The target is limonene-1,2-epoxide hydrolase: MRPDEIVTDFCRRWADPDPAELAAFFTDDAVFHNIPMEPIRGRAAIEEYIAGFVTSFGAIDYRIHHQAVSGTVVLNERTDVFTMNGRTIELPVTGVFEIVDGKIAACRDYFDPTSFTGT

The starting minibinder is: GFKIQELIIEKNPENPNLMYVKITFVKDDGSIVKAYLFVDKEDDFAMGFFQGEKENIKEVLKAAGLENLPVTFAEKANVGPAKLTVSQVEKLMQ

In silico complex, binder last:
Amino acid sequence: MRPDEIVTDFCRRWADPDPAELAAFFTDDAVFHNIPMEPIRGRAAIEEYIAGFVTSFGAIDYRIHHQAVSGTVVLNERTDVFTMNGRTIELPVTGVFEIVDGKIAACRDYFDPTSFTGT
Amino acid sequence: GFKIQELIIEKNPENPNLMYVKITFVKDDGSIVKAYLFVDKEDDFAMGFFQGEKENIKEVLKAAGLENLPVTFAEKANVGPAKLTVSQVEKLMQ
Repeated sequence: MRPDEIVTDFCRRWADPDPAELAAFFTDDAVFHNIPMEPIRGRAAIEEYIAGFVTSFGAIDYRIHHQAVSGTVVLNERTDVFTMNGRTIELPVTGVFEIVDGKIAACRDYFDPTSFTGT
Repeated sequence: GFKIQELIIEKNPENPNLMYVKITFVKDDGSIVKAYLFVDKEDDFAMGFFQGEKENIKEVLKAAGLENLPVTFAEKANVGPAKLTVSQVEKLMQ
């Protein structure tokens, strides 16, 4: 599967999320990094983080506006839409994904942390 | 016990009720706990993430009077998201 197809599939899976299936997109020693916070290292830790998010806040609608590929690096501009505290949040995100052997080795999400809980 | 080494507050320039709070707690033995708090003051709500060793995070929460805060723990990593009130965020900042 091409790098951009892997990233698109990963983003779409968040609409009906299964933490184990989402974590399976990552390499064993992958780094998942919401840039305002410290990175999360390793597939097991990534799975537990995803499980916590899914349990607390549910699904995310990843609305990809643009996606570009440079070799095995995928970049997208998207709006992540989810429910938090009974309200719909539309968070603008730029993501960078590094693909190795058909899996995500690194994911970096750039967003304004002061808008995470806003409408 | 843990003391606050760093406290960063960033307010949303278009909505002053929205803010991001980052707290670094440090213990004399060099142990570190980080809290990342995404706050909506109008709704009395925050989403919190905690990073550090599980027992150190529990110690920080207990010292803030938040030992009963519902938190999902990872083995070695980030804890969260947790739902907090603004008052609970304020307790962490003291």

All structures and binding outcomes here come from computed models of the complex, not from measurement.

The starting binder is the first baseline. Its Q51 rests against target E38, while its loop residue A77 has no steady partner. Would the mutations Q51K and A77I together tighten or loosen the grip on the target?

Result: Loosen it, in the prediction, so both are dropped. I77 settles against target I40, A45, E48 and Y49, but K51 hardly reaches E38, and binder Y36 loses its hydrogen bond to the E38 backbone. The losses around E38 may outweigh the added packing, though neither mutation can be blamed alone.

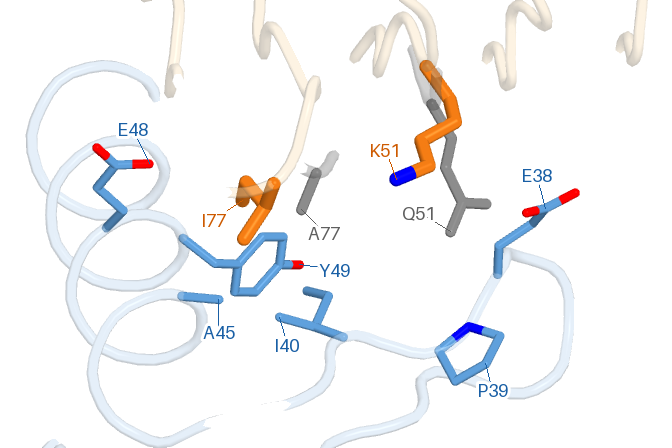
Q51K and A77I near target E38, I40, A45, E48 and Y49, with old side chains gray, new ones orange and target residues blue. Each close-up shows one of several predicted models, with close polar atoms joined by dashes; the description keeps to bonds found in a majority of the models.

Binder M47, on strand 4, lies against the target's hydrophobic F57, M84 and F116. What's the verdict on M47L?

Result: Neutral. Predicted binding is essentially unchanged, and M47 stays. Leucine keeps those partners and adds target F82 and I89, while binder F49 trades target F116 for F57. This patch seems to accept either nonpolar side chain.

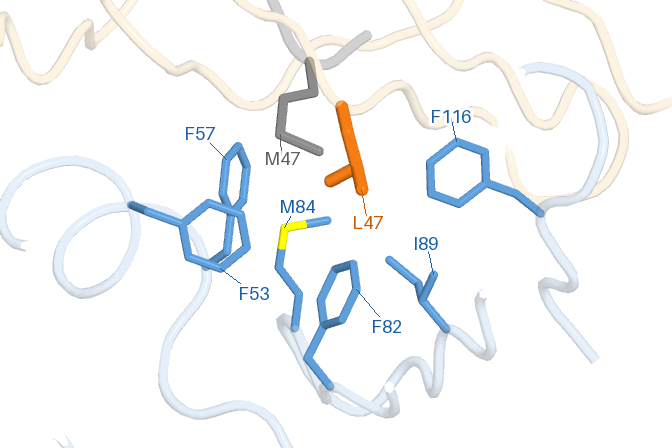
M47L among target F53, F57, F82, M84, I89 and F116.

This candidate changes only A77, the binder loop residue without a lasting target contact. Should A77L be considered a gain-of-binding variant?

Result: No, it is predicted to lose binding, and the baseline stands. The backbone of L77 hydrogen-bonds to target E48, but its side chain finds no steady packing. Both candidates with a larger hydrophobic residue here fare worse, so the loop may accommodate bulk poorly.

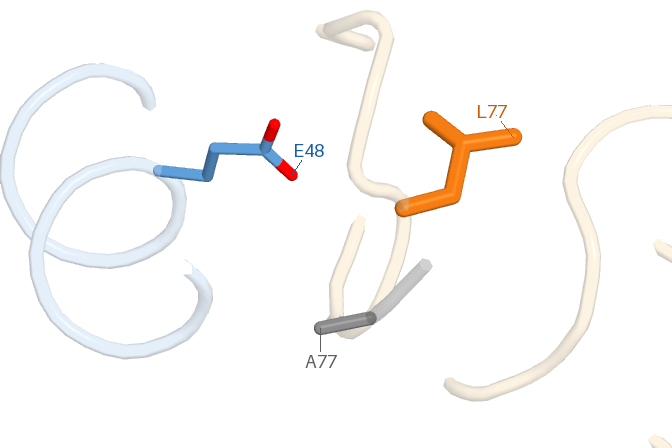
A77L beside target E48, with the old binder laid onto the new pose.

Binder G80, on strand 6, only grazes target G52 and F53. Would the G80H candidate bind the target less well than the baseline?

Result: No, it is expected to bind about as well, and G80 is retained. Histidine finds no regular partner, which may be why it matters little. Elsewhere, binder M47 gains packing while contacts with target T114 are lost.

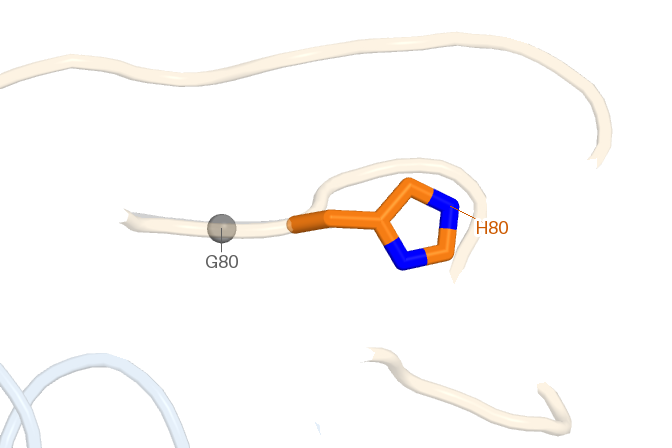
G80H, with no target residue close enough to be drawn.

Binder Y20, on strand 2, hydrogen-bonds to the backbone of target P36 and leans on P113 and T114. Would Y20F tighten or loosen the grip?

Result: Tighten it, according to the model, and Y20F enters the baseline. Without the hydroxyl the bond to P36 is gone, but the ring stays on P113. Binder L18, F38 and M47 now reach target F116, F111 and F53, respectively. A partly buried hydroxyl must repay the cost of shedding water, and this one may be worth less than the hydrophobic packing that follows its removal.

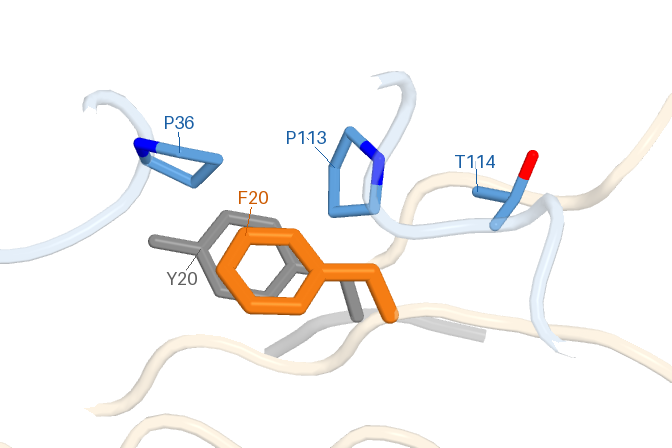
Y20F next to target P36, P113 and T114.

On strand 3, binder K34 forms a salt bridge with target E38. What's the verdict on K34N?

Result: Neutral, with modelled binding about the same, so K34 remains. The shorter, uncharged asparagine scarcely meets E38. The salt bridge apparently contributes little, as is common for charge pairs that compete with water.

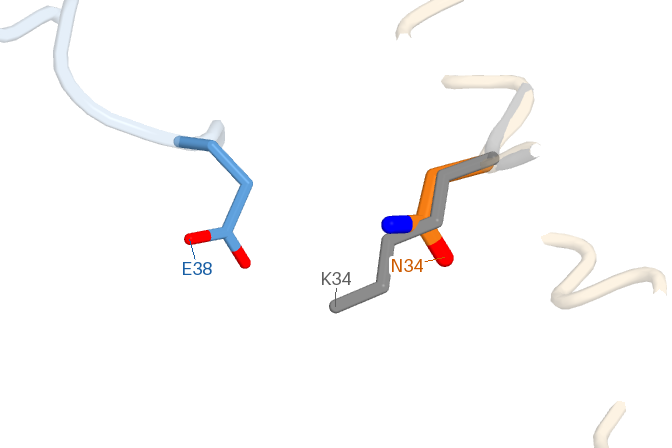
K34N beside target E38.

Binder A74, on strand 5, sits against E48 in a target helix. Should A74R be considered a gain-of-binding variant?

Result: No, it loses a great deal of predicted binding and is set aside. Arginine still touches E48 but forms no salt bridge, despite the opposite charge. Binder K76 leaves target A44 and A45, while binder A77 and V79 make new contacts. The long side chain probably forces the neighbouring loop into a less favourable position.

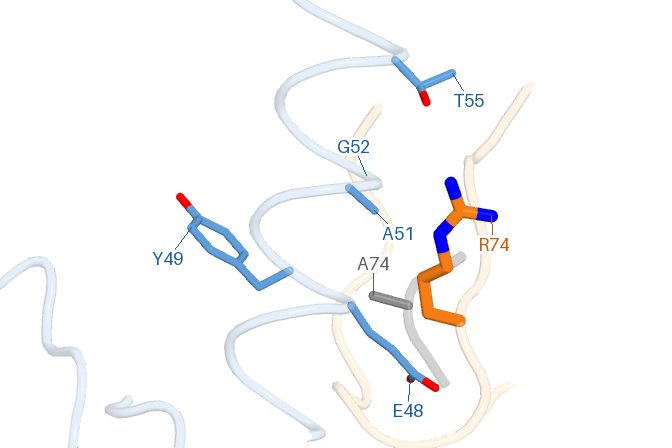
A74R with target E48, Y49, A51, G52 and T55.

With binder A74 back against target E48, consider also A82 on strand 6, which just brushes target S56 and F57. Would a candidate carrying A74M and A82N bind less well than the baseline?

Result: Yes, far less well in the prediction, and neither mutation is kept. The model cannot place this binder reliably, so there are no contacts to interpret. Crowding at position 74 would agree with the arginine result, but A82N could also be responsible.

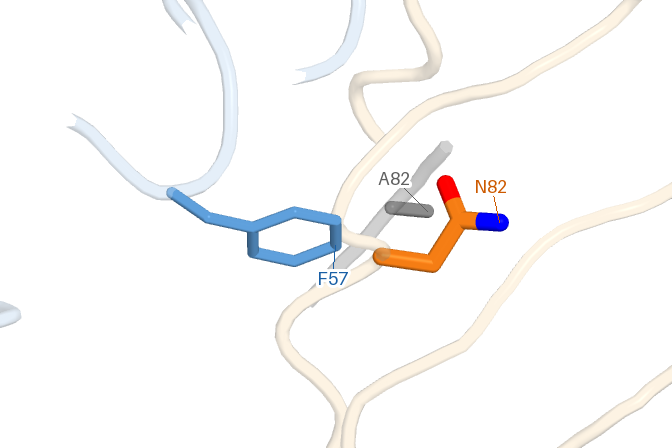
A82N near target F57, with the candidate laid onto the earlier design's pose.

Serine adds a hydroxyl to the binder alanine that touches target E48. Would A74S tighten or loosen the grip?

Result: Neither, likely, as computed binding hardly moves. A74 stays. Serine keeps the E48 contact, and binder A77 and V79 reach target Y49 and I40, respectively, without dislodging binder K76. Small size seems to matter more than polarity at position 74.

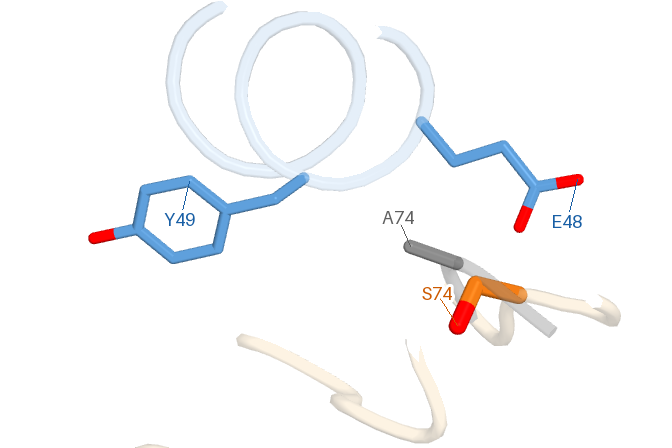
A74S beside target E48 and Y49.

Binder Y36 lies on target M37 and hydrogen-bonds to E38. On the next strand, binder Q51 touches E38 and bonds to its backbone. What's the verdict on Y36V with Q51M?

Result: Unfavourable, with weaker predicted binding, so the baseline holds. V36 still meets M37 and M51 still meets E38, but both hydrogen bonds disappear. This target loop plausibly needs a polar partner, although the effects of the two mutations cannot be separated.

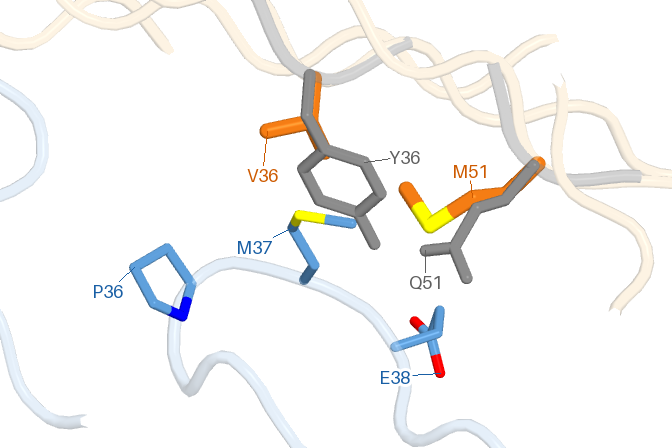
Y36V and Q51M along target P36, M37 and E38.

Binder G48, on strand 4, makes only glancing contact with target F57. Binder K76 lies against target A44, A45 and E48, holding E48 through a salt bridge and a backbone hydrogen bond. Should G48V with K76Y be considered a gain-of-binding variant?

Result: No, it loses binding in the model and is discarded. Y76 preserves the packing and backbone bond but cannot form the salt bridge. V48 finds no steady partner, and the contacts with target F53, F111 and F116 that arrived with Y20F are lost. Either the missing charge or new bulk in the sheet could be the cause.

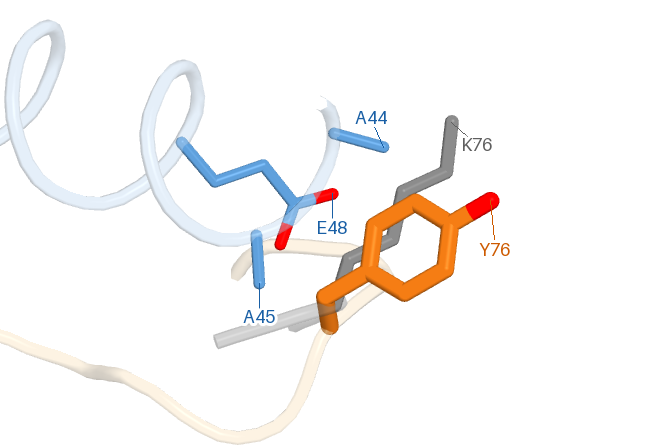
K76Y against target A44, A45 and E48.

Binder L18, on strand 2, touches target F116. Binder T72, on strand 5, rests on target G52 and T55 and hydrogen-bonds to S56. Would a candidate with L18H and T72Q bind less well than the baseline?

Result: No, it is predicted to bind better, and both mutations join Y20F in the baseline. H18 lies against target T117 and hydrogen-bonds to it, while Q72 keeps G52 and T55 but gives up the bond to S56. Histidine's polar ring may suit the target's threonine-rich tail, but the gain belongs to the pair.

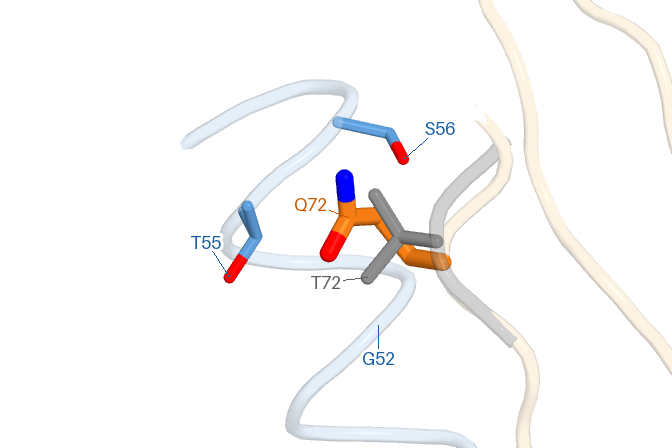
T72Q beside target G52, T55 and S56.

Binder G48, still only skimming target F57, now changes on its own. Would G48M tighten or loosen the grip?

Result: Loosen it greatly, by prediction, so glycine stays. Methionine makes no lasting target contact. Binder M47 loses target F53, binder H18 loses its packing against T117, and the hydrogen bonds to target E38 rearrange. As with the G48V candidate, a side chain here may distort the binding sheet while offering the target nothing.

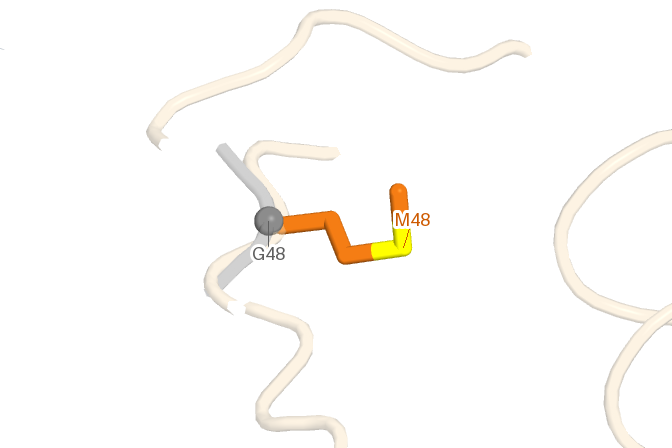
G48M, with no target residue near enough to be shown.

Binder F20 covers target P113, while binder Y36 touches target M37 and hydrogen-bonds to E38. What's the verdict on F20L with Y36A?

Result: Strongly unfavourable, with much weaker computed binding, and both rings are retained. L20 hardly reaches P113, and A36 has no steady contact. The smaller side chains probably leave gaps against two target loops, though each mutation's share is unknown.

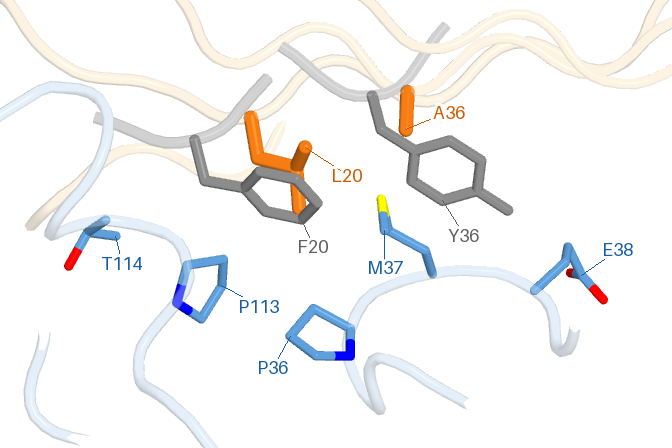
F20L and Y36A with target P36, M37, E38, P113 and T114.

Binder E10, on strand 1, is in only marginal contact with target P113 and T114. Should E10V be considered a gain-of-binding variant?

Result: No, predicted binding falls sharply, and E10 is kept. Valine does meet T114, but binder Y36 loses its bond to target E38, and binder F45 and P81 lose target I89 and F53, respectively. The local contacts do not explain so large a drop.

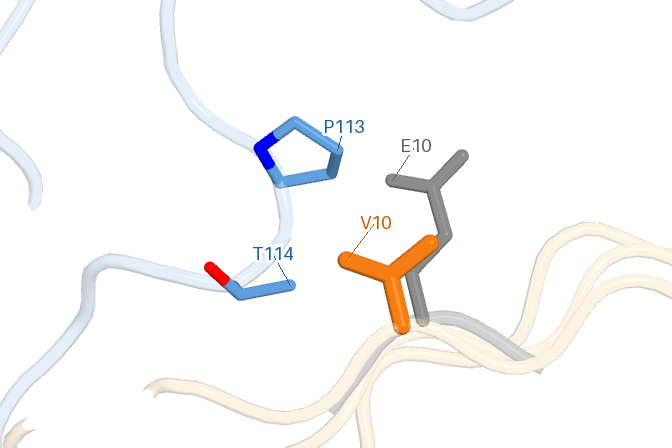
E10V near target P113 and T114.

Binder P81, on strand 6, sits against target Y49, G52, F53 and F57, and its backbone hydrogen-bonds to S56. Would the P81F candidate bind less well than the baseline?

Result: No, it is expected to bind better, and P81F is carried forward. Phenylalanine keeps those packing partners and lies against S56 instead of bonding to it. Its ring probably suits this helix face, where G52 leaves room among aromatic side chains. Farther off, binder N12, N15 and H18 gain contacts with the target's tail, which may also help.

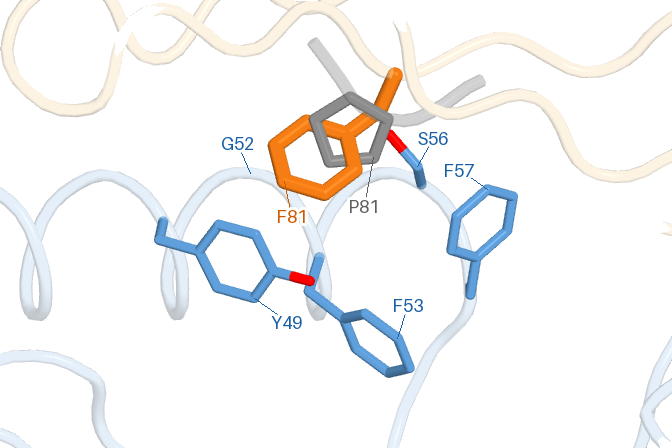
P81F against target Y49, G52, F53, S56 and F57.

Binder F38, on strand 3, nestles among target M37, P113 and F116. Would F38I tighten or loosen the grip?

Result: Neither, the model suggests, so F38 remains. Isoleucine reaches the same partners, while along the target's tail binder H18 gains contacts and N12 loses hydrogen bonds. The site appears to accept hydrophobic bulk without requiring a ring.

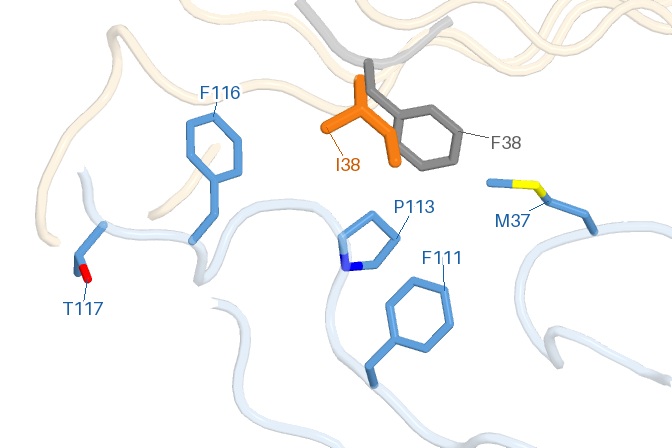
F38I among target M37, F111, P113, F116 and T117.

Binder Q51 touches target E38 and hydrogen-bonds to its backbone. What's the verdict on Q51N?

Result: Neutral. Predicted binding is about level, and Q51 stays. The shorter amide still touches E38 but loses the bond, and binder H18 loses its bonds to target T117. These bonds seem dispensable while the surrounding packing survives.

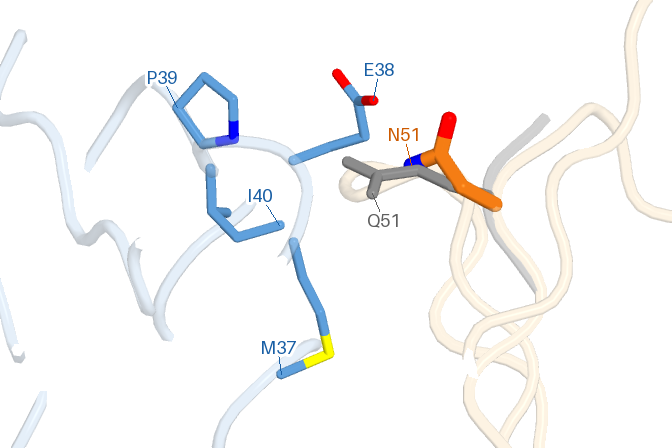
Q51N beside target M37, E38, P39 and I40.

The best design overall carries L18H, Y20F, T72Q and P81F, and is predicted to bind far better than the start, with a confidently modelled interface: GFKIQELIIEKNPENPNHMFVKITFVKDDGSIVKAYLFVDKEDDFAMGFFQGEKENIKEVLKAAGLENLPVQFAEKANVGFAKLTVSQVEKLMQ

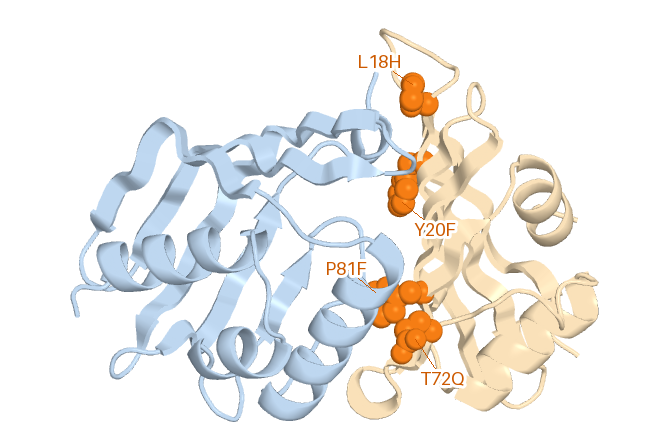
The whole final complex, with the target pale blue, the binder pale orange and the side chains that differ from the start as orange spheres.

The predictions favour a binder sheet that lays a hydrophobic centre across target M37, F53, F57, M84, P113 and F116. Binder F20, F38, F45, M47 and F49 supply it. Position 20 does better with phenylalanine than tyrosine, while 38 accepts isoleucine and 47 accepts leucine. At position 81, an aromatic ring is preferred to proline against the target helix around G52.

Around that centre, the favoured design is more polar. Binder Y36 and Q51 hydrogen-bond to target E38, binder N12 and H18 engage the target's tail, and binder D40 and D43, which no candidate changes, pair with target R87. H18 and Q72 are supported only as a pair. The K34 salt bridge and the Q51 hydrogen bond can each be spared.

The predictions favour keeping binder position 48 as glycine, 74 as alanine or serine, 77 as alanine, and 10 as glutamate rather than valine. They argue against shrinking the rings at 20 and 36 together, or making both 36 and 51 nonpolar. Added bulk is best avoided where it finds no partner or displaces contacts the binder already makes.